Scientist: How does a nanobody grip a surface where charged side chains surround a proline and a short stretch of strand? The target is an HTH iclR-type domain-containing protein.

Target sequence: MNWLDRLSVRELRALRFLREKPQGASLKEISDSLGIPPSSAHGLMQKLLALNLVDKNGQGKYYLTKAGEQVLEKIGAIITG

Starting nanobody: QVQLVESGGGLVQAGGSLRLSCAASGFTDDPFMMAWYRQAPGKEREWVAAIYVSSGSKKYADSVKGRFTISRDNAKNTVYLQMNSLKPEDTAVYYCYVRSSGSYWGQGTQVTVSA

Backbone model:
């Protein structure tokens, strides 16, 4: 699957941020990290949830799924390789 | 069917060291991230350290940086936590955590650090 055609730069930055937070991150932390309003961060996370690239726990923390980590590894291999 | 077996906990004096182990088995798809959490009495469970399986990248909570080292045996799906310069505030039940297509927890191992 060609994730470069399906994911924006902002969505990739969100995935990279979540990889730095294995414990998960709140919507506020994501909003602050990306420099965007909370409503924009929420919409971005809804898309990533629908794509199964992130998940959300019962405490409102977002984290990478296996698929989300694989996307970042594929993109990293392209850049470095 | 998934089993996470922690070991290595115990009683140790402040300044001492312990090494925790977690053997993971029974997975149908390979883990991509392994971690340690801890829970002190009356407190919420908190993340301690994590390792991403493919890259080997390691992340630590600020409270343990420089004192704890997470590592992994690639062949055995075993994750370790080397804990040095232990403090009484490190006293907690330590839980192994594994993420694959699902999330899995061990039953925990007690670490007690006396002053």
């Amino acid at each position: 699957m060609n994730w470069l055609d399906r994911l924006s730069v902002r969505e990739l930055r969100a995935l990279r941020f979540l990889r730095e937070k294995p414990q998960g991150a709140s919507l506020k932390e994501i909003s602050d990290s990306l420099g965007i309003p909370p409503s924009s961060a929420h919409g971005l996370m809804q898309k990533l949830l629908a794509l199964n690239l992130v998940d959300k726990n019962g405490q409102g923390k977002y984290y990478l799924t296996k698929a989300g980590e694989q996307v970042l590894e594929k993109i990293g291999a392209i850049i470095t390789g | 069917q998934v089993q996470l077996v922690e070991s290595g906990g115990g009683l140790v004096q402040a300044g001492g060291s312990l090494r925790l182990s977690c053997a993971a088995s029974g997975f149908t798809d390979d883990p991509f991230m392994m971690a340690w959490y801890r829970q002190a009495p009356g407190k919420e469970r908190e993340w301690v350290a994590a390792i991403y399986v493919s890259s080997g990248s390691k992340k630590y909570a600020d409270s343990v940086k420089g004192r704890f080292t997470i590592s992994r045996d690639n062949a055995k799906n075993t994750v370790y936590l080397q804990m040095n310069s232990l403090k009484p505030e490190d006293t907690a039940v330590y839980y192994c955590y594994v993420r694959s297509s699902g999330s899995y927890w061990g039953q925990g191992t007690q670490v007690t650090v006396s002053a």

Colleague: All structures and binding changes here come from prediction, with nothing measured at the bench. Numbering is sequential along each chain, not by an antibody scheme. Each trial is compared with the parent, the best design so far.

Scientist: What does the nanobody mutation D29S do, in CDR1?

Colleague: It comes out behind in the prediction. Asp29 forms a salt bridge with target Lys66, whereas serine finds no lasting partner. Binder Asp30 also loses its backbone hydrogen bond to Lys66, and binder Phe32 leaves target Glu69, suggesting a loosened loop.

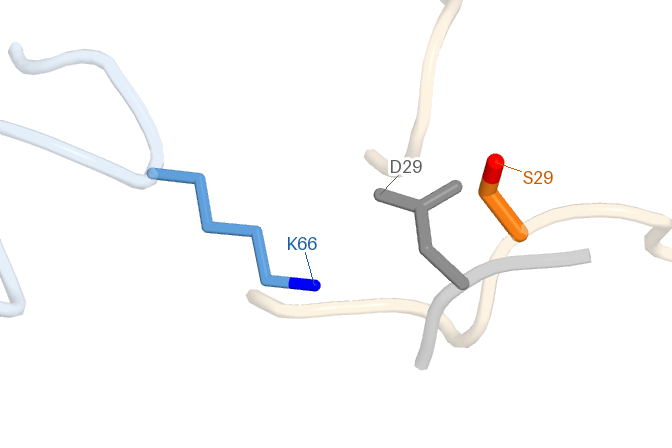
D29S near target Lys66, with the old side chain gray, the new one orange and target residues blue. In every panel, a dashed line is a polar contact in that particular model; a bond that most other predictions lack is treated as absent in the text.

Scientist: And F32K, in the same loop?

Colleague: The model makes it far less likely to bind. Phe32 lies against target Thr65, Lys66 and Glu69, while the lysine variant cannot be placed reliably. A positive charge probably makes a poor substitute for the ring beside Lys66.

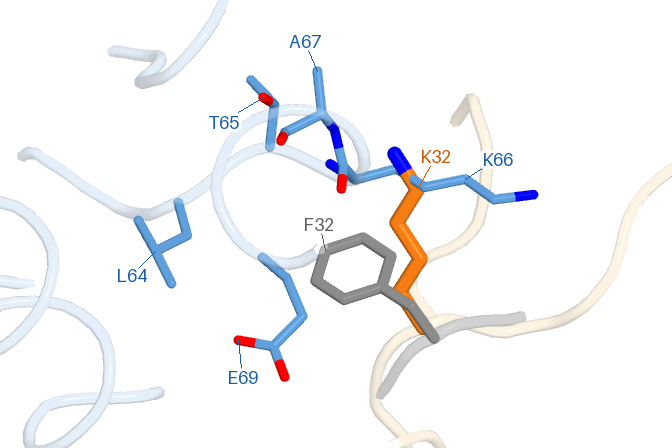
F32K overlaid on the parent's pose, with target Leu64, Thr65, Lys66, Ala67 and Glu69.

Scientist: What about the opposite charge, F32E?

Colleague: That also falls far behind in the prediction, with no dependable placement. Since neither charge suits, the ring probably matters for covering the nonpolar parts of those target side chains.

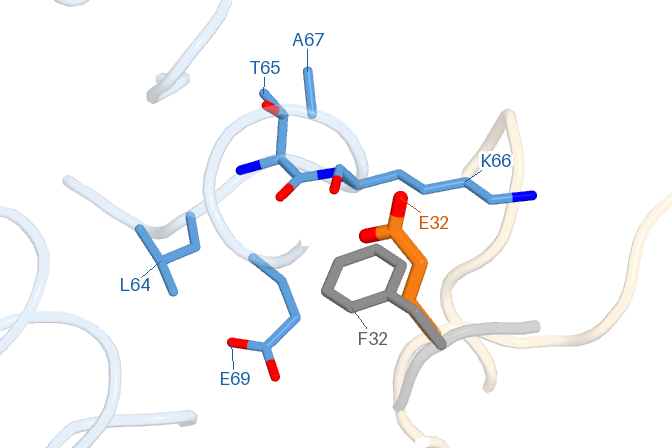
F32E overlaid on the parent's pose, with target Leu64, Thr65, Lys66, Ala67 and Glu69.

Scientist: How does S103H fare, in CDR3?

Colleague: It is about level in the prediction. Ser103 has no regular partner, and histidine only grazes target Asp55. Binder Met33 gains contact with target Pro22, while binder Arg99 loses contact with target Tyr63. The parent stays.

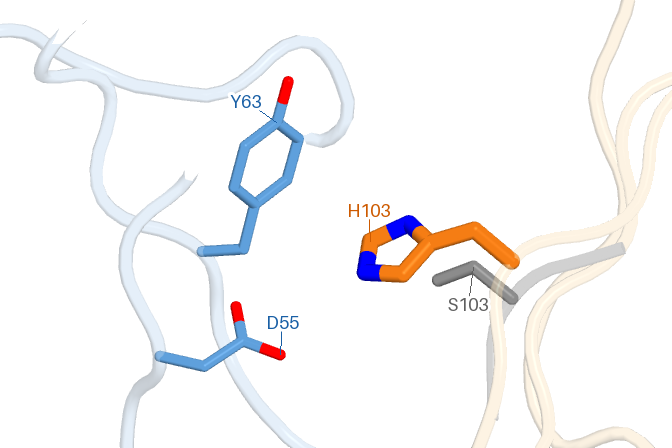
S103H with target Asp55 and Tyr63.

Scientist: And S54R, in CDR2?

Colleague: By the model, it is more likely to bind. Serine only brushes Glu73 on a target helix, whereas arginine lies against it and forms a salt bridge. Length and complementary charge plausibly both help. This becomes the parent.

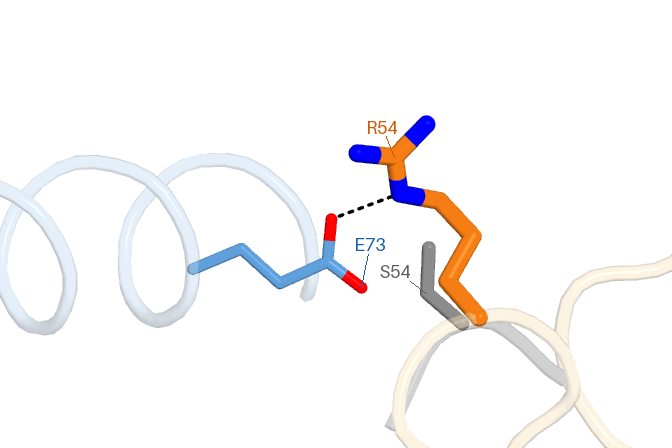
S54R with target Glu73.

Scientist: What happens with A50I, also in CDR2?

Colleague: The prediction puts it far behind. Ala50 sits against target Pro22, and with isoleucine the complex has no trustworthy arrangement. There is probably too little room for a larger, branched side chain.

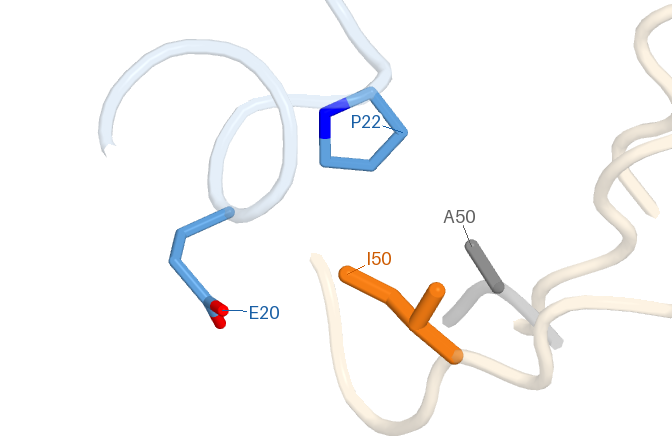
A50I with target Glu20 and Pro22.

Scientist: And R99L, in CDR3?

Colleague: Binding is much less likely, by the model. Arg99 hydrogen-bonds to the backbone of target Leu64, on the strand. Leucine's side chain cannot do that, which may explain why no reliable binding position emerges.

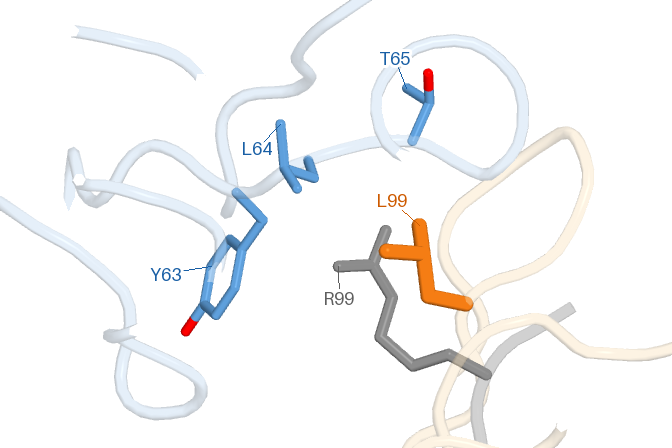
R99L with target Tyr63, Leu64 and Thr65.

Scientist: What does M33L do, in CDR1?

Colleague: It comes out ahead in the prediction and joins Arg54 in the parent. Both methionine and leucine rest against target Pro22, and binder Tyr52 now loses its contact with that proline. The contacts don't explain the gain, though the less flexible leucine may fit better.

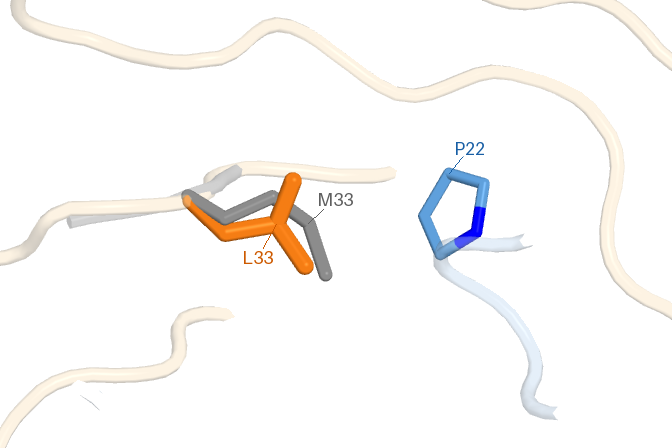
M33L with target Pro22.

Scientist: And its neighbour, with F32M?

Colleague: The model rates it less likely to bind. Methionine keeps the ring's contacts with target Thr65, Lys66 and Glu69 and adds Leu64. Touching more residues need not mean fitting better, and a flat, rigid ring may suit this patch more than a flexible chain.

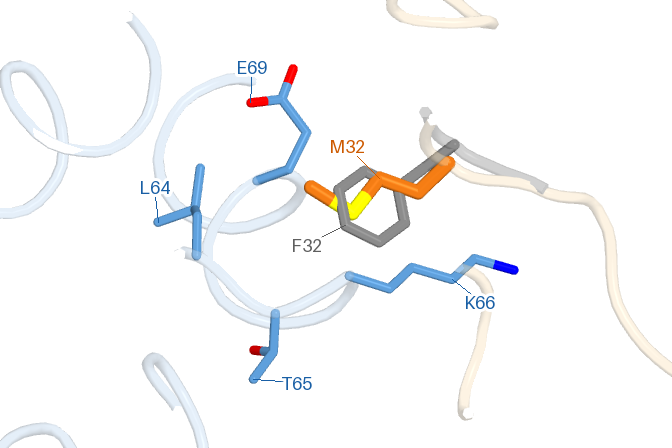
F32M with target Leu64, Thr65, Lys66 and Glu69.

Scientist: How about S55D, in CDR2?

Colleague: The prediction places it ahead, and it is carried forward. Ser55 has no consistent contact, but aspartate forms a salt bridge with target Arg19. Binder Arg54 switches its salt bridge from target Glu73 to Glu69 and comes close to Arg19. The new negative charge may ease that meeting of positive charges.

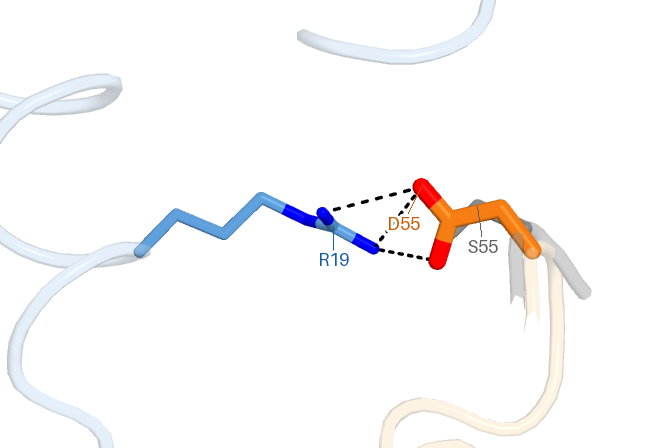
S55D with target Arg19.

Scientist: What does R99P do?

Colleague: It drops far behind in the prediction. In this parent, Arg99 hydrogen-bonds to the backbone of target Pro22 and Leu64 and leans against Tyr63. Proline holds no stable contact, presumably lacking both the reach and the hydrogen-bond donors.

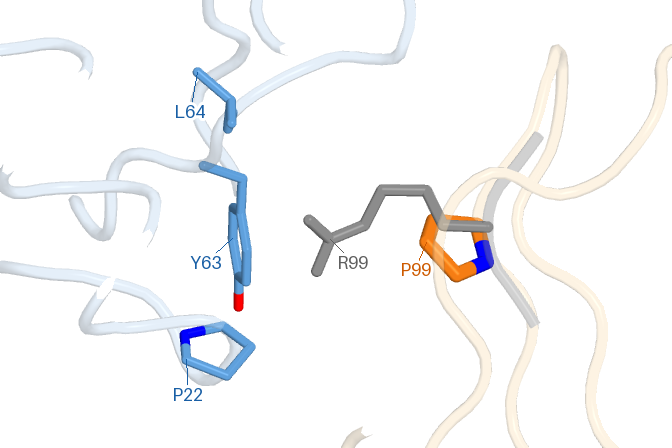
R99P with target Pro22, Tyr63 and Leu64.

Scientist: And S57I, in CDR2?

Colleague: Predicted binding is essentially unchanged, so the parent stays. Serine and isoleucine both just skim target Arg19, so the extra nonpolar bulk seems to find little to cover.

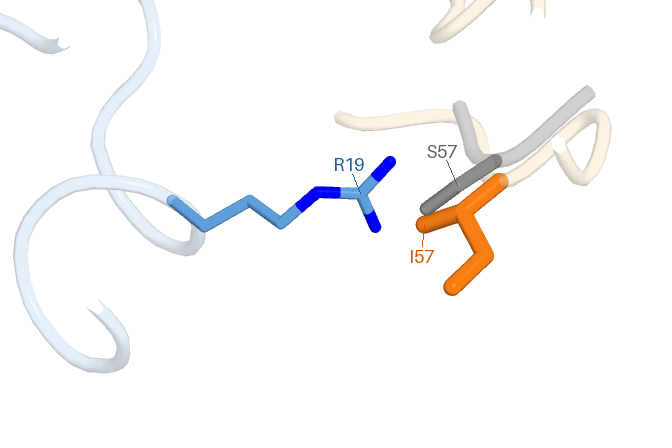
S57I with target Arg19.

Scientist: What about R99V?

Colleague: By the model, it is far less likely to bind, and its placement is uncertain. Short, nonpolar valine cannot supply arginine's hydrogen bonds to the target backbone, which fits the leucine and proline results.

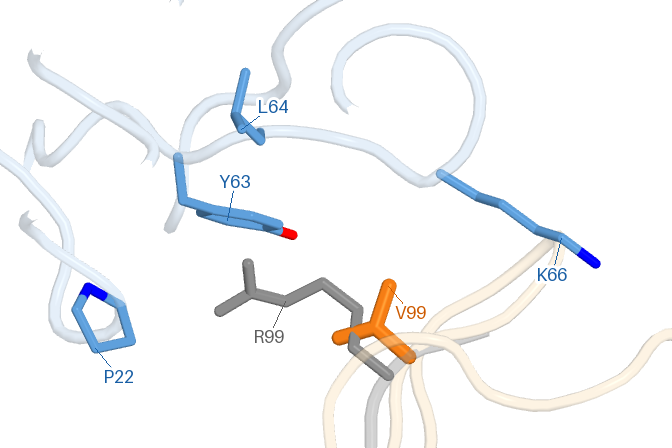
R99V with target Pro22, Tyr63, Leu64 and Lys66.

Scientist: And a polar replacement, R99N?

Colleague: It too lands far behind in the prediction. Asparagine makes only glancing contact with target Tyr63 and Leu64, without the backbone hydrogen bonds. Binder Asp29 loses its salt bridge to target Lys66, though binder Arg54 regains one with Glu73. Polarity alone seems insufficient without arginine's length or charge.

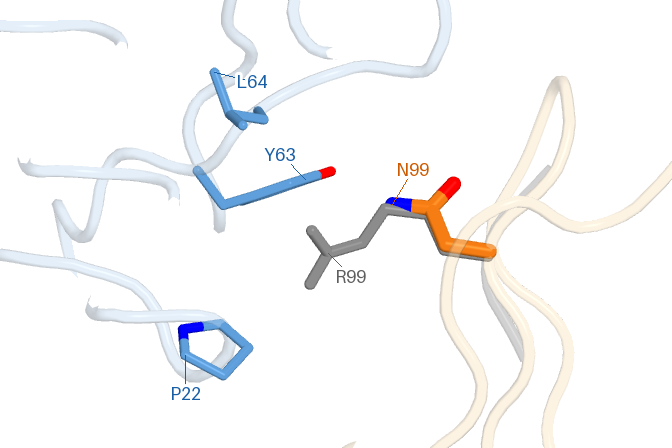
R99N with target Pro22, Tyr63 and Leu64.

Scientist: How does D29S fare on the current parent?

Colleague: This time it is roughly even in the prediction, and Asp29 stays. Serine replaces the salt bridge to target Lys66 with a hydrogen bond, where earlier it had no partner. The intervening mutations may steady the interface enough to tolerate it, so a mutation's effect can depend on its parent.

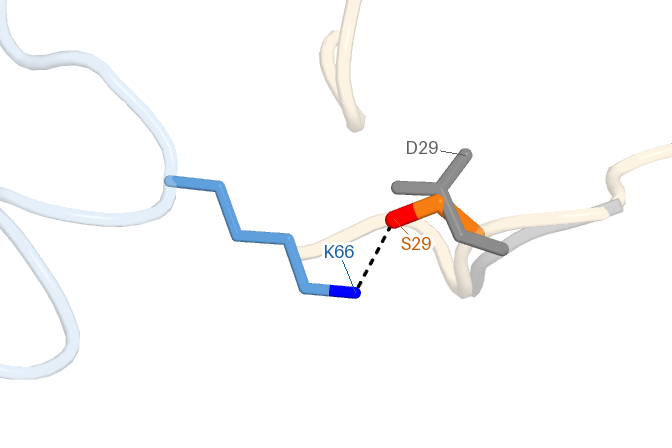
D29S on the current parent, with target Lys66.

Scientist: And F32Q?

Colleague: The model finds it much less likely to bind. Glutamine hydrogen-bonds to target Glu69 and the Leu64 backbone and still touches Lys66, but loses Thr65. Binder Arg99 loses its own bond to Leu64, and binder Arg54 moves its salt bridge from Glu69 to Glu73. The new polar contacts may displace existing ones while failing to replace the ring.

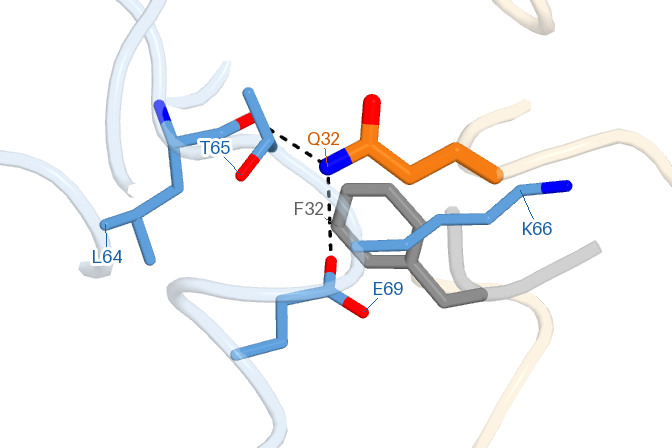
F32Q with target Leu64, Thr65, Lys66 and Glu69.

Scientist: What does L33G do?

Colleague: It trails far behind in the prediction, with no convincing placement. Glycine removes the side chain resting against target Pro22, probably leaving a gap and a floppier loop.

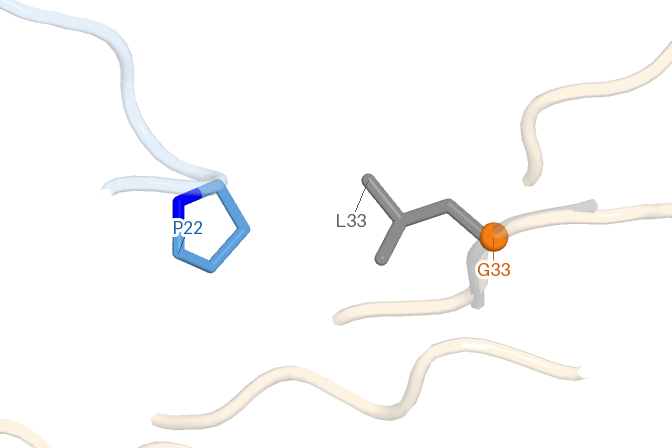
L33G overlaid on the parent's pose, with target Pro22.

Scientist: Which design is best overall?

Colleague: The one carrying M33L, S54R and S55D. It comes out far ahead of the start in the prediction, with a confidently modelled interface.

Final nanobody: QVQLVESGGGLVQAGGSLRLSCAASGFTDDPFLMAWYRQAPGKEREWVAAIYVRDGSKKYADSVKGRFTISRDNAKNTVYLQMNSLKPEDTAVYYCYVRSSGSYWGQGTQVTVSA

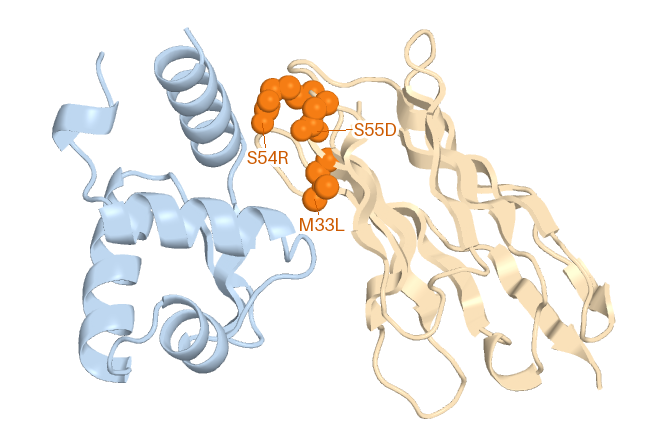
The final complex, with the target pale blue, the binder pale orange and side chains that differ from the start as orange spheres.

Scientist: So what does this target want from a binder?

Colleague: The predictions favor a close nonpolar fit around target Pro22, with leucine at binder position 33 and a small alanine at 50. They favor phenylalanine at 32, against target Thr65, Lys66 and Glu69, and arginine at 99, reaching the target backbone. Binder Trp47 and Tyr52 also contact the target, as do Asp30 and Lys59, but none is varied here.

Around that core, they favor matched charges: binder Arg54 by target Glu69 and Glu73, and binder Asp55 by target Arg19. Binder Asp29 pairs with target Lys66, although serine does about as well in the later parent. The replacements tried at 57 and 103 make little difference. The changes to avoid, by the model, are charged, polar or flexible substitutes for Phe32, extra bulk at 50, glycine at 33, and shorter, uncharged residues in place of Arg99.